# Antibody Fv variants against a lactose/cellobiose-specific PTS IIA subunit

The target is the lactose/cellobiose-specific IIA subunit of a Bacillota phosphotransferase system (PTS).

Target sequence: METEQVAFSIILHAGDARSHALEALRYARDHKFTEADESMAQAKIQLIAAHQIQTELLQAEARGGKQEINLLLIHAQDHLMTAILAKDLIEEMILMFKK

Starting heavy chain (HC) and light chain (LC), each numbered sequentially: VH: QITLKESGPTLVKPTQTLTLTCTVSGFSLTFDNVHWIRQPPGKALEWLGVIFFEGGKYYNAAFMSRLTITKDNSKNQVVLTMNNMDPVDTATYYCARSKNFFRGMDYWGQGTLVTVSS VL: DIQMTQSPSSLSASVGDRVTITCKASQDILPFLAWYQQKPGKAPKLLIYDASKRATGVPDRFSGSGYGTDFTFTISSLQPEDIATYFCQQLNLTDSTFGQGTKLEIK

Predicted starting complex, target first:
Amino acid sequence: METEQVAFSIILHAGDARSHALEALRYARDHKFTEADESMAQAKIQLIAAHQIQTELLQAEARGGKQEINLLLIHAQDHLMTAILAKDLIEEMILMFKK
Amino acid sequence: QITLKESGPTLVKPTQTLTLTCTVSGFSLTFDNVHWIRQPPGKALEWLGVIFFEGGKYYNAAFMSRLTITKDNSKNQVVLTMNNMDPVDTATYYCARSKNFFRGMDYWGQGTLVTVSS
Amino acid sequence: DIQMTQSPSSLSASVGDRVTITCKASQDILPFLAWYQQKPGKAPKLLIYDASKRATGVPDRFSGSGYGTDFTFTISSLQPEDIATYFCQQLNLTDSTFGQGTKLEIK
């Protein structure tokens, strides 16, 4: 598995997670809480996938494999971290709309 | 209505370069992704690659050394270029749309058979 | 690379039968699996995405289930127009892969 393909997979999962979380927020604003919860569930699944791919990279490095740090991998980590933050913040915002 | 149509040569000689054009209608290449897939006669589907709406490109590792996907958003065209063709590359070639990579390809072209022989 | 293994490779069944096809992934792909139907001489048609969600316009007799590495596709009551080859596709990694296909025929 090449580093570029791994990084692209992380970027795609993180981006889709962010999109689903934003969609969930729009549903919650409109009081469509079933749809909001469904979109948030999809966002979480996408983040799990990104985390699993990242974990596989860390495990390969720990076993003595070399992982080249490059701008694309750093970019993938930025997408993952910002998607996690967005999901966490939106979760709290949705709870506010449910009150 | 959404359509995709593959066009290009139907016969290619070994070692030559294949160029196929996918012409799309009913959706915009600035919002949707286009995949290339091939199917050797009587065999399984093989995913070749994708070009994303923002221009990112990802290729099947088995083909990436000889495969290029490009697009022209204003002409509604996606182009597949595959170098050093061999008789084993004989297949029906499809382009297909996805709105979201993870939901698969919801609209496919009819496909074009490309035969590679002397 | 993620290998997708379908079982069986071919299958004969009678109209009205329940048909089950399986797809196994060499790695955990969560629910990121799609099922396609390909009738002879035609392009594939998307039936199921996210392992279990039917695409628009797909009849209720088609269903999917699974998570992780083991996935199942079911036709609850086989119809004559369901003669086709069926493929699964993993979508967890961008280097996407298809199963080898299952050819379904009517007895």
């Amino acid at each position: 598995m090449e580093t570029e393909q791994v990084a692209f997979s992380i970027i795609l999962h993180a981006g889709d997670a962010r999109s689903h979380a934003l969609e969930a927020l729009r549903y919650a604003r409109d009081h469509k809480f079933t749809e909001a919860d469904e979109s948030m569930a999809q966002a979480k699944i996408q983040l799990i996938a990104a985390h699993q791919i990242q974990t596989e990279l860390l495990q390969a490095e720990a076993r003595g494999g070399k992982q080249e740090i490059n701008l694309l991998l750093i970019h993938a980590q930025d997408h993952l971290m910002t998607a996690i933050l967005a999901k966490d913040l939106i979760e709290e915002m949705i709870l506010m709309f449910k009150k | 209505q959404i359509t995709l149509k593959e066009s290009g040569p139907t016969l290619v000689k070994p070692t030559q370069t294949l160029t196929l054009t996918c012409t799309v209608s009913g959706f915009s290449l600035t919002f949707d992704n286009v995949h290339w897939i091939r199917q050797p006669p009587g065999k399984a589907l093989e995913w070749l690659g994708v070009i994303f709406f923002e221009g990112g490109k990802y290729y099947n590792a088995a083909f990436m050394s000889r495969l290029t996907i490009t697009k022209d958003n204003s002409k509604n065209q996606v182009v597949l270029t595959m170098n050093n063709m061999d008789p084993v590359d004989t297949a029906t070639y499809y382009c297909a749309r996805s709105k979201n990579f993870f939901r698969g390809m919801d609209y496919w072209g009819q496909g074009t058979l490309v035969t590679v022989s002397s | 690379d993620i290998q997708m293994t379908q079982s069986p490779s071919s299958l004969s069944a009678s109209v009205g039968d329940r048909v089950t096809i399986t797809c196994k992934a060499s790695q955990d792909i969560l629910p990121f699996l799609a099922w396609y139907q390909q009738k002879p001489g035609k392009a594939p048609k998307l039936l199921i995405y996210d392992a279990s969600k039917r695409a628009t316009g797909v009849p209720d007799r088609f269903s999917g289930s699974g998570y992780g590495t083991d996935f199942t596709f079911t036709i609850s009551s086989l119809q004559p127009e369901d003669i086709a080859t069926y493929f699964c596709q993993q979508l967890n990694l961008t280097d996407s892969t298809f199963g080898q296909g299952t050819k379904l025929e009517i007895k």

All structures and outcomes are computed rather than measured, with each effect judged by comparing predicted interfaces.

Round 1. Swapping HC tyrosine 58 to valine (CDR-H2) together with LC lysine 53 to tyrosine (CDR-L2) is strongly disfavored by the calculation. In the starting design, which serves as the template, HC Tyr58 rests on target Phe8 and LC Lys53 grazes target Gln42. The variant cannot be placed reliably, and neither swap can be blamed alone.

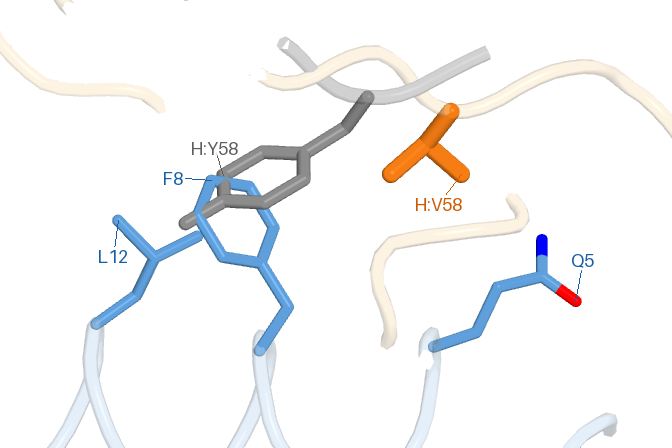
HC tyrosine 58 to valine, with the old side chain gray, the new one orange, and target Gln5, Phe8 and Leu12 blue. Here and below, any dashes link polar atoms that lie close in one sampled model; the text counts only contacts that most of the models share.

Round 2. HC tyrosine 58 to phenylalanine makes predicted binding much weaker. The ring that meets target Phe8 remains and only the hydroxyl goes, yet no dependable binding position emerges. The contacts do not explain a loss this large.

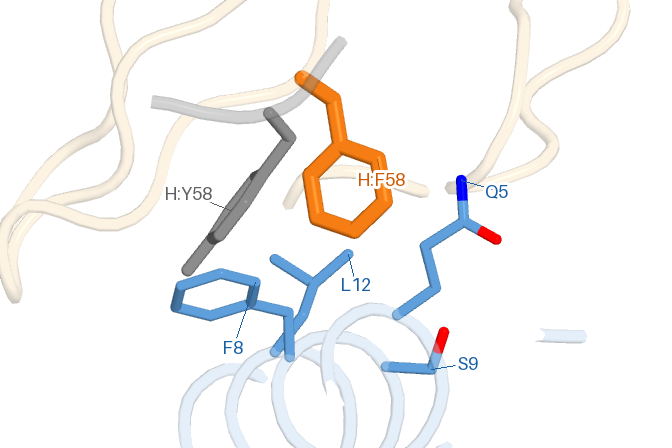
HC tyrosine 58 to phenylalanine, beside target Gln5, Phe8, Ser9 and Leu12.

Round 3. HC phenylalanine 102 to histidine, in CDR-H3, is expected to hurt badly. The phenylalanine lies against target Leu12, His13, Asp16 and Gln46. The histidine's placement is uncertain, but a smaller, more polar ring probably covers this patch less well.

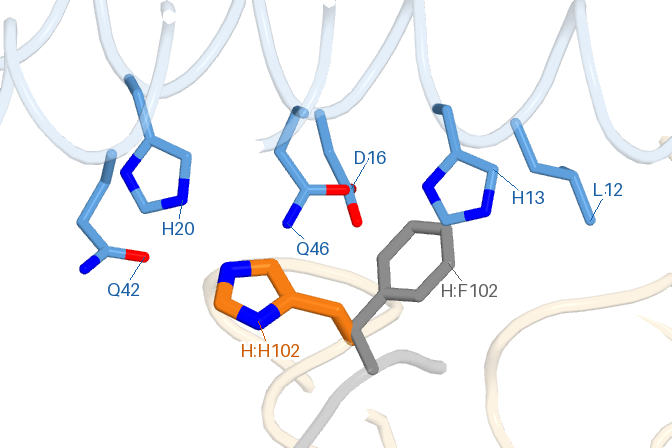
HC phenylalanine 102 to histidine, near target Leu12, His13, Asp16 and Gln46.

Round 4. With LC leucine 93 to asparagine, in CDR-L3, the modelled interface deteriorates sharply. The leucine touches target Met1 and Ile53, while the variant has no settled arrangement. An amide is likely a poor partner for these nonpolar side chains.

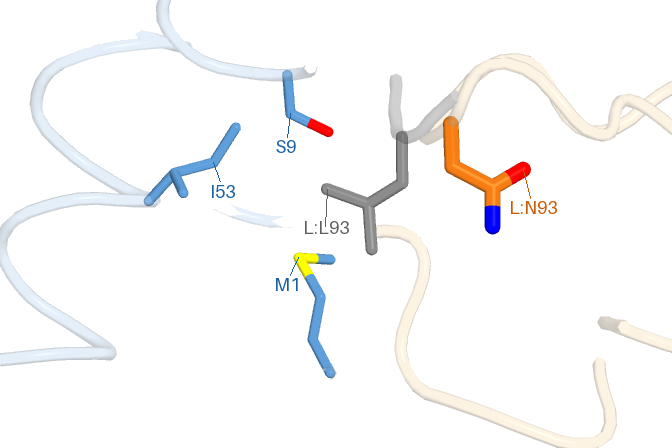
LC leucine 93 to asparagine, with target Met1, Ser9 and Ile53.

Round 5. LC leucine 30 to isoleucine, in CDR-L1, is predicted to destabilize the complex greatly. The leucine fits against target Ile48, Ala49 and Gln52. Isoleucine branches closer to the backbone and may spoil that fit, although its own contacts are too uncertain to read.

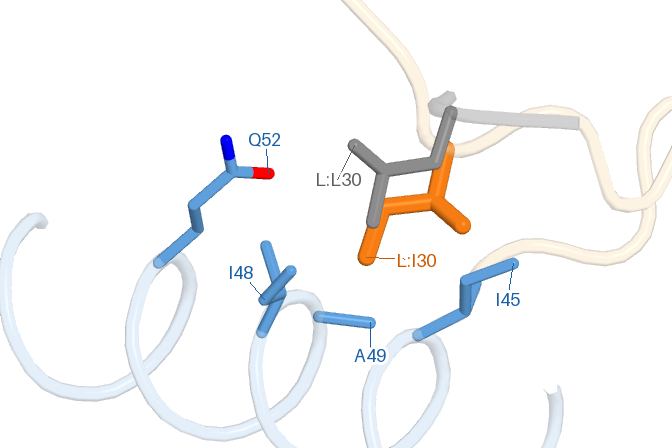
LC leucine 30 to isoleucine, overlaid on the template's pose near target Ile48, Ala49 and Gln52.

Round 6. The calculation heavily disfavors LC aspartate 95 to asparagine, in CDR-L3. The aspartate sits against target Gln5, and the variant finds no clear position. Since the shape hardly changes, the lost charge or altered hydrogen bonding may matter.

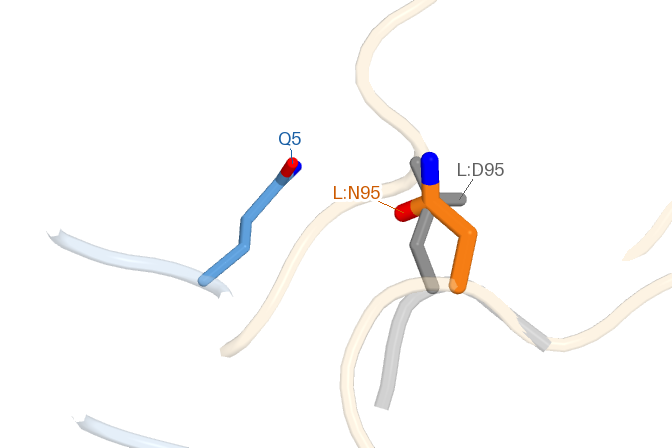
LC aspartate 95 to asparagine, overlaid on the template's pose beside target Gln5.

Round 7. Predicted binding is far weaker after HC lysine 57 to leucine (CDR-H2) and LC asparagine 92 to threonine (CDR-L3). HC Lys57 has no lasting target contact, whereas LC Asn92 hydrogen-bonds to target His13 through both backbone and side chain. Disturbing those bonds is a plausible cause, but the swaps come together and the new geometry is unreliable.

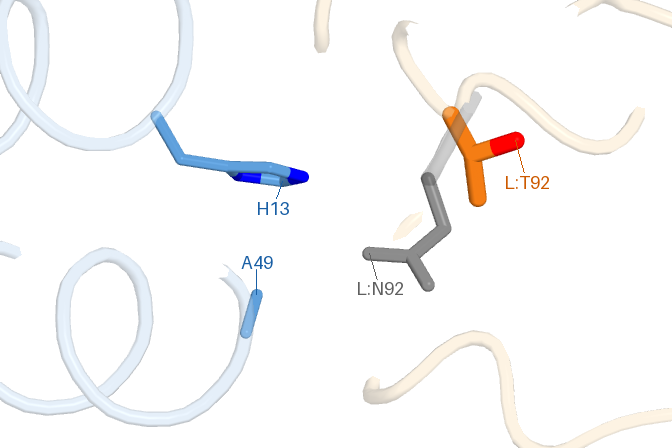
LC asparagine 92 to threonine, superimposed on the template's pose with target His13 and Ala49.

Round 8. LC glutamine 27 to tyrosine, in CDR-L1, is expected to hurt considerably. The glutamine only brushes target Glu56, and the variant cannot be positioned with confidence. So light a contact leaves the result unexplained.

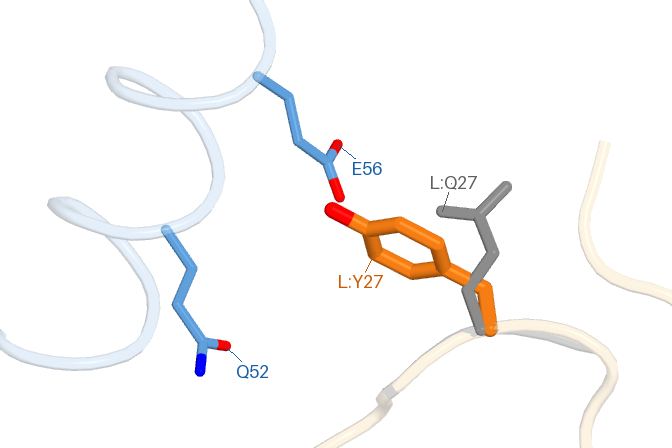
LC glutamine 27 to tyrosine, overlaid on the template's pose near target Gln52 and Glu56.

Round 9. The modelled interface deteriorates severely with LC aspartate 50 to tyrosine, in CDR-L2. The aspartate just reaches target Gln42. A bulky ring might crowd this edge, but there is no trustworthy model of the variant to confirm it.

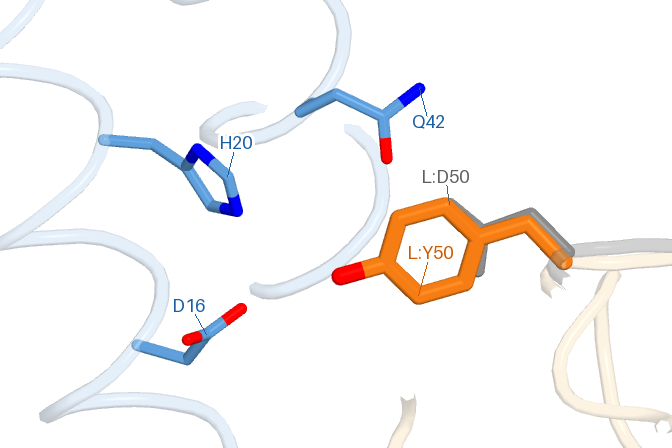
LC aspartate 50 to tyrosine, superimposed on the template's pose with target Asp16, His20 and Gln42.

Round 10. Combining HC tyrosine 58 to phenylalanine with HC phenylalanine 102 to glutamine is predicted to be strongly destabilizing. The new contacts are unresolved. Glutamine removes the ring lying on target Leu12 and His13, but the HC 58 swap is already costly alone, so the glutamine's share is unknown.

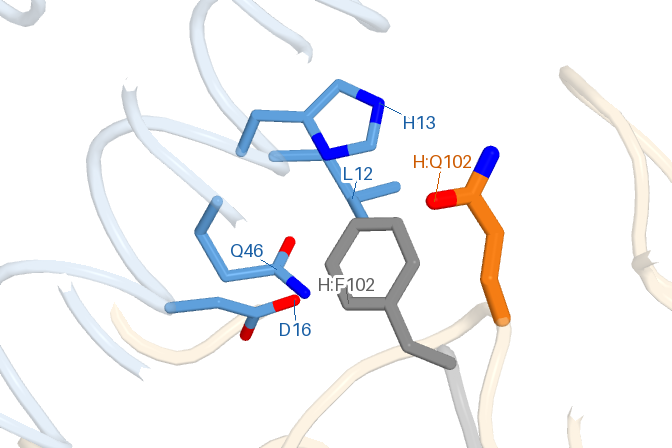
HC phenylalanine 102 to glutamine, with target Leu12, His13, Asp16 and Gln46.

Round 11. LC leucine 93 to tyrosine makes predicted binding stronger. The tyrosine keeps the contacts with target Met1 and Ile53 and adds a hydrogen bond to target Glu56. A nonpolar ring with a polar tip appears to serve both kinds of neighbor, and this variant becomes the template.

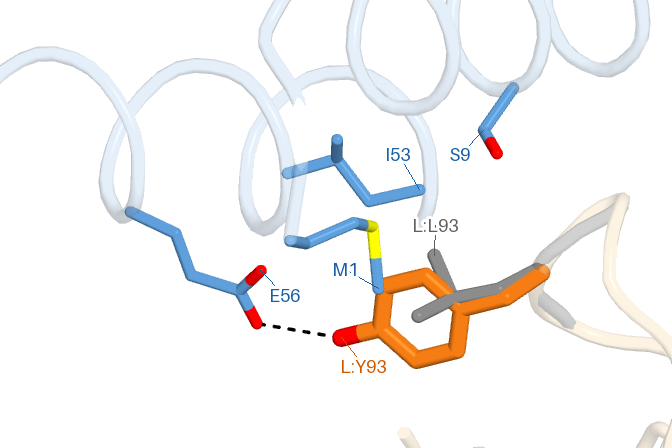
LC leucine 93 to tyrosine, near target Met1, Ile53 and Glu56.

Round 12. With LC asparagine 92 to phenylalanine and LC threonine 94 to alanine, both in CDR-L3, the modelled interface improves. LC Phe92 gives up the side-chain hydrogen bond to target His13, keeps the backbone one, and settles against target Ala49, Gln52 and Ile53. LC Ala94 loses packing against target Ser9 and Leu12 but retains the Phe8 contact and the backbone bond to Ser9. Nearby, HC Phe52 gains target Phe8 while HC Tyr58 leaves target Leu12. Added nonpolar burial may explain the gain, though neither swap is tested alone. Both are carried forward.

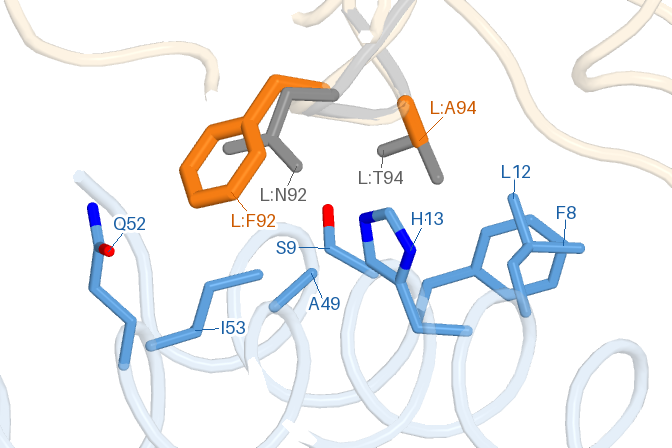
LC asparagine 92 to phenylalanine and threonine 94 to alanine, among target Phe8, Ser9, His13, Ala49, Gln52 and Ile53.

Round 13. Returning LC tyrosine 93 to leucine is favored by the calculation, and the result becomes the template. The leucine keeps target Ile53 but drops the Met1 contact and the Glu56 hydrogen bond, so the contacts do not account for the gain. The reversal of round 11 suggests that the preference here depends on the flanking residues, both of which have changed.

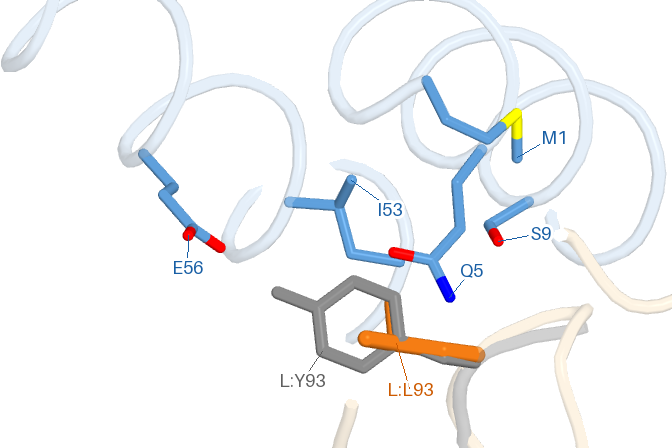
LC tyrosine 93 to leucine, near target Met1, Ile53 and Glu56.

Round 14. HC tyrosine 58 to phenylalanine, paired with LC phenylalanine 92 to asparagine, weakens predicted binding. HC Phe58 still meets target Gln5 and Phe8. LC Asn92 regains its side-chain bond to target His13 but leaves Ala49, Gln52 and Ile53. Hydrogen bonds from LC Asp28 to target Gln52 and LC Asp95 to target Gln5 also disappear. The lost ring packing is a likely contributor, but round 2 implicates the HC swap too.

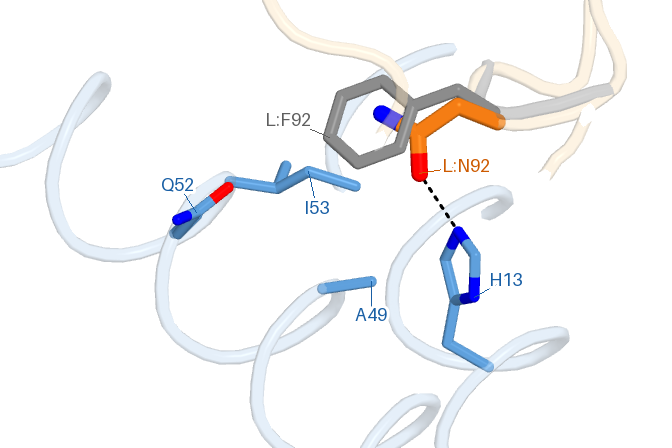
LC phenylalanine 92 to asparagine, with target His13, Ala49, Gln52 and Ile53.

Round 15. HC phenylalanine 102 to asparagine is expected to hurt greatly. The asparagine hydrogen-bonds to target His13, makes a backbone bond with Asp16 and still touches Gln46, but Leu12 is out of reach. HC Asn100 gains packing against target Asp16, while LC Asp28 loses its bond to target Gln52, LC Phe92 leaves that same residue, and LC Leu30 leaves target Ile48. Polar bonds apparently cannot replace the ring's broad contact.

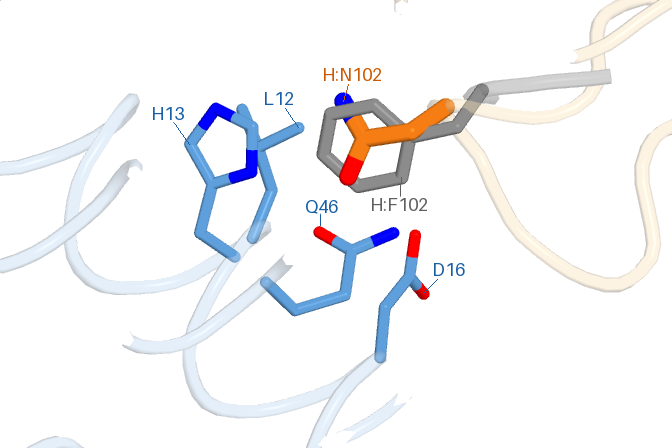
HC phenylalanine 102 to asparagine, beside target Leu12, His13, Asp16 and Gln46.

Round 16. LC phenylalanine 92 to tryptophan is predicted to destabilize the complex severely. The tryptophan keeps the backbone bond to target His13 and the contacts with Gln52 and Ile53, but loses Ala49. LC Asp28 also loses its bond to target Gln52. The larger ring probably cannot sit as deeply.

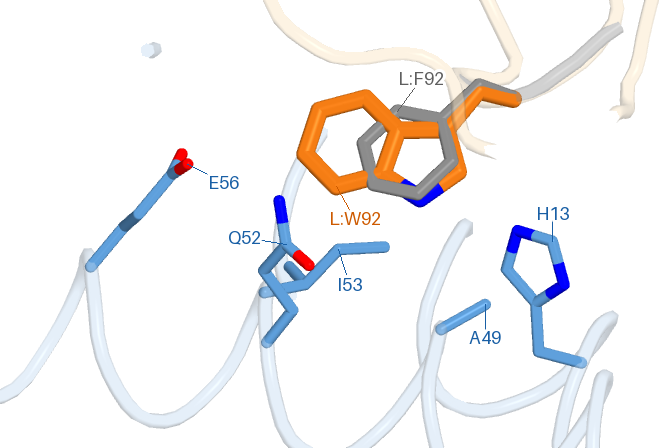
LC phenylalanine 92 to tryptophan, near target His13, Ala49, Gln52 and Ile53.

Round 17. Predicted binding is much weaker with HC phenylalanine 102 to tyrosine plus LC aspartate 95 to glutamine. The first adds a hydroxyl at the patch around target Leu12 and His13, and the second lengthens and neutralizes a hydrogen-bond partner of target Gln5. The variant has no reliable placement, and either swap could be responsible.

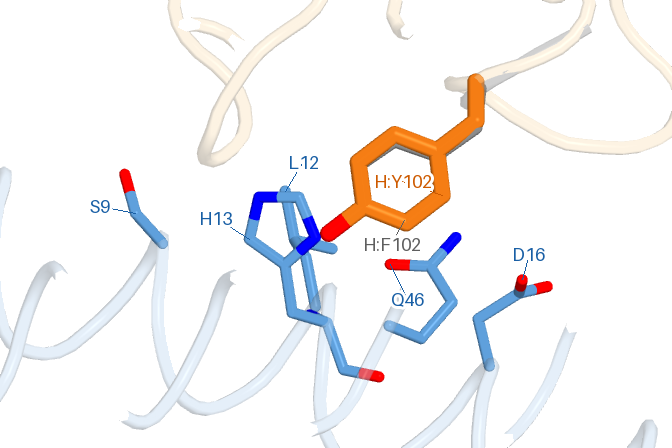
HC phenylalanine 102 to tyrosine, overlaid on the template's pose with target Leu12, His13, Asp16 and Gln46.

Round 18. LC leucine 91 to asparagine, in CDR-L3, leaves predicted binding essentially unchanged. The leucine skims target His13 and the asparagine makes no persistent contact, suggesting that this side chain adds little to the interface. The template keeps leucine.

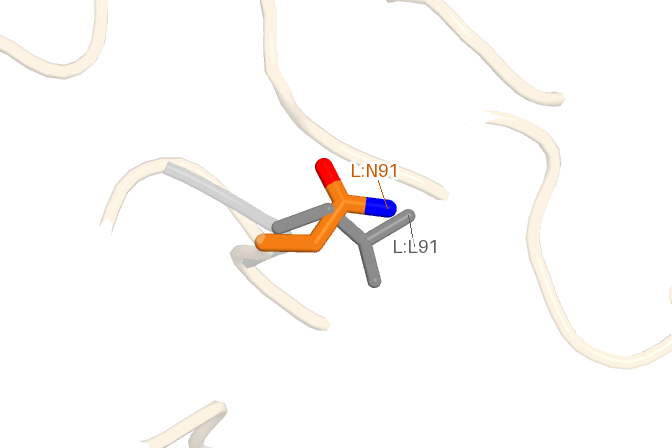
LC leucine 91 to asparagine, with no target residue near enough to draw.

The highest-ranked design is the template from round 13, which the calculation strongly favors over the start. Its modelled interface is confident, and its only net swaps are LC asparagine 92 to phenylalanine and LC threonine 94 to alanine.

Final sequences: VH: QITLKESGPTLVKPTQTLTLTCTVSGFSLTFDNVHWIRQPPGKALEWLGVIFFEGGKYYNAAFMSRLTITKDNSKNQVVLTMNNMDPVDTATYYCARSKNFFRGMDYWGQGTLVTVSS VL: DIQMTQSPSSLSASVGDRVTITCKASQDILPFLAWYQQKPGKAPKLLIYDASKRATGVPDRFSGSGYGTDFTFTISSLQPEDIATYFCQQLFLADSTFGQGTKLEIK

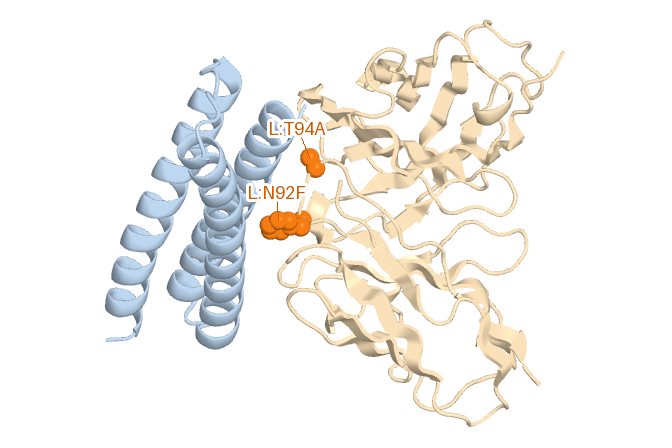
The whole final complex, with the target pale blue, the binder pale orange, and side chains that differ from the start as orange spheres.

The predictions favor closely fitted nonpolar side chains across this helical face. HC 102 suits phenylalanine, covering target Leu12, His13, Asp16 and Gln46, and HC 58 suits tyrosine, joining HC Phe52 on target Phe8. In CDR-L3, the preferred combination is LC Phe92 against target Ala49, Gln52 and Ile53, followed by LC Leu93 and a small LC Ala94, with backbone bonds to target His13 and Ser9. LC Leu30, Pro31 and Phe32 cover the target from Ile45 to Ala49. Hydrogen bonds complete the modelled site, linking HC Asn100 to target Asp16, and LC Asp28, Lys53 and Asp95 to target Gln52, Gln42 and Gln5, respectively.

The predictions argue against polar replacements at HC 102, tryptophan at LC 92, asparagine at LC 93, and tyrosine at LC 27 or 50. Even conservative swaps at HC 58, LC 30 and LC 95 are disfavored in the starting design. An extra hydrogen bond is not reliably expected to help, and a position's preference is worth rechecking once its neighbors change.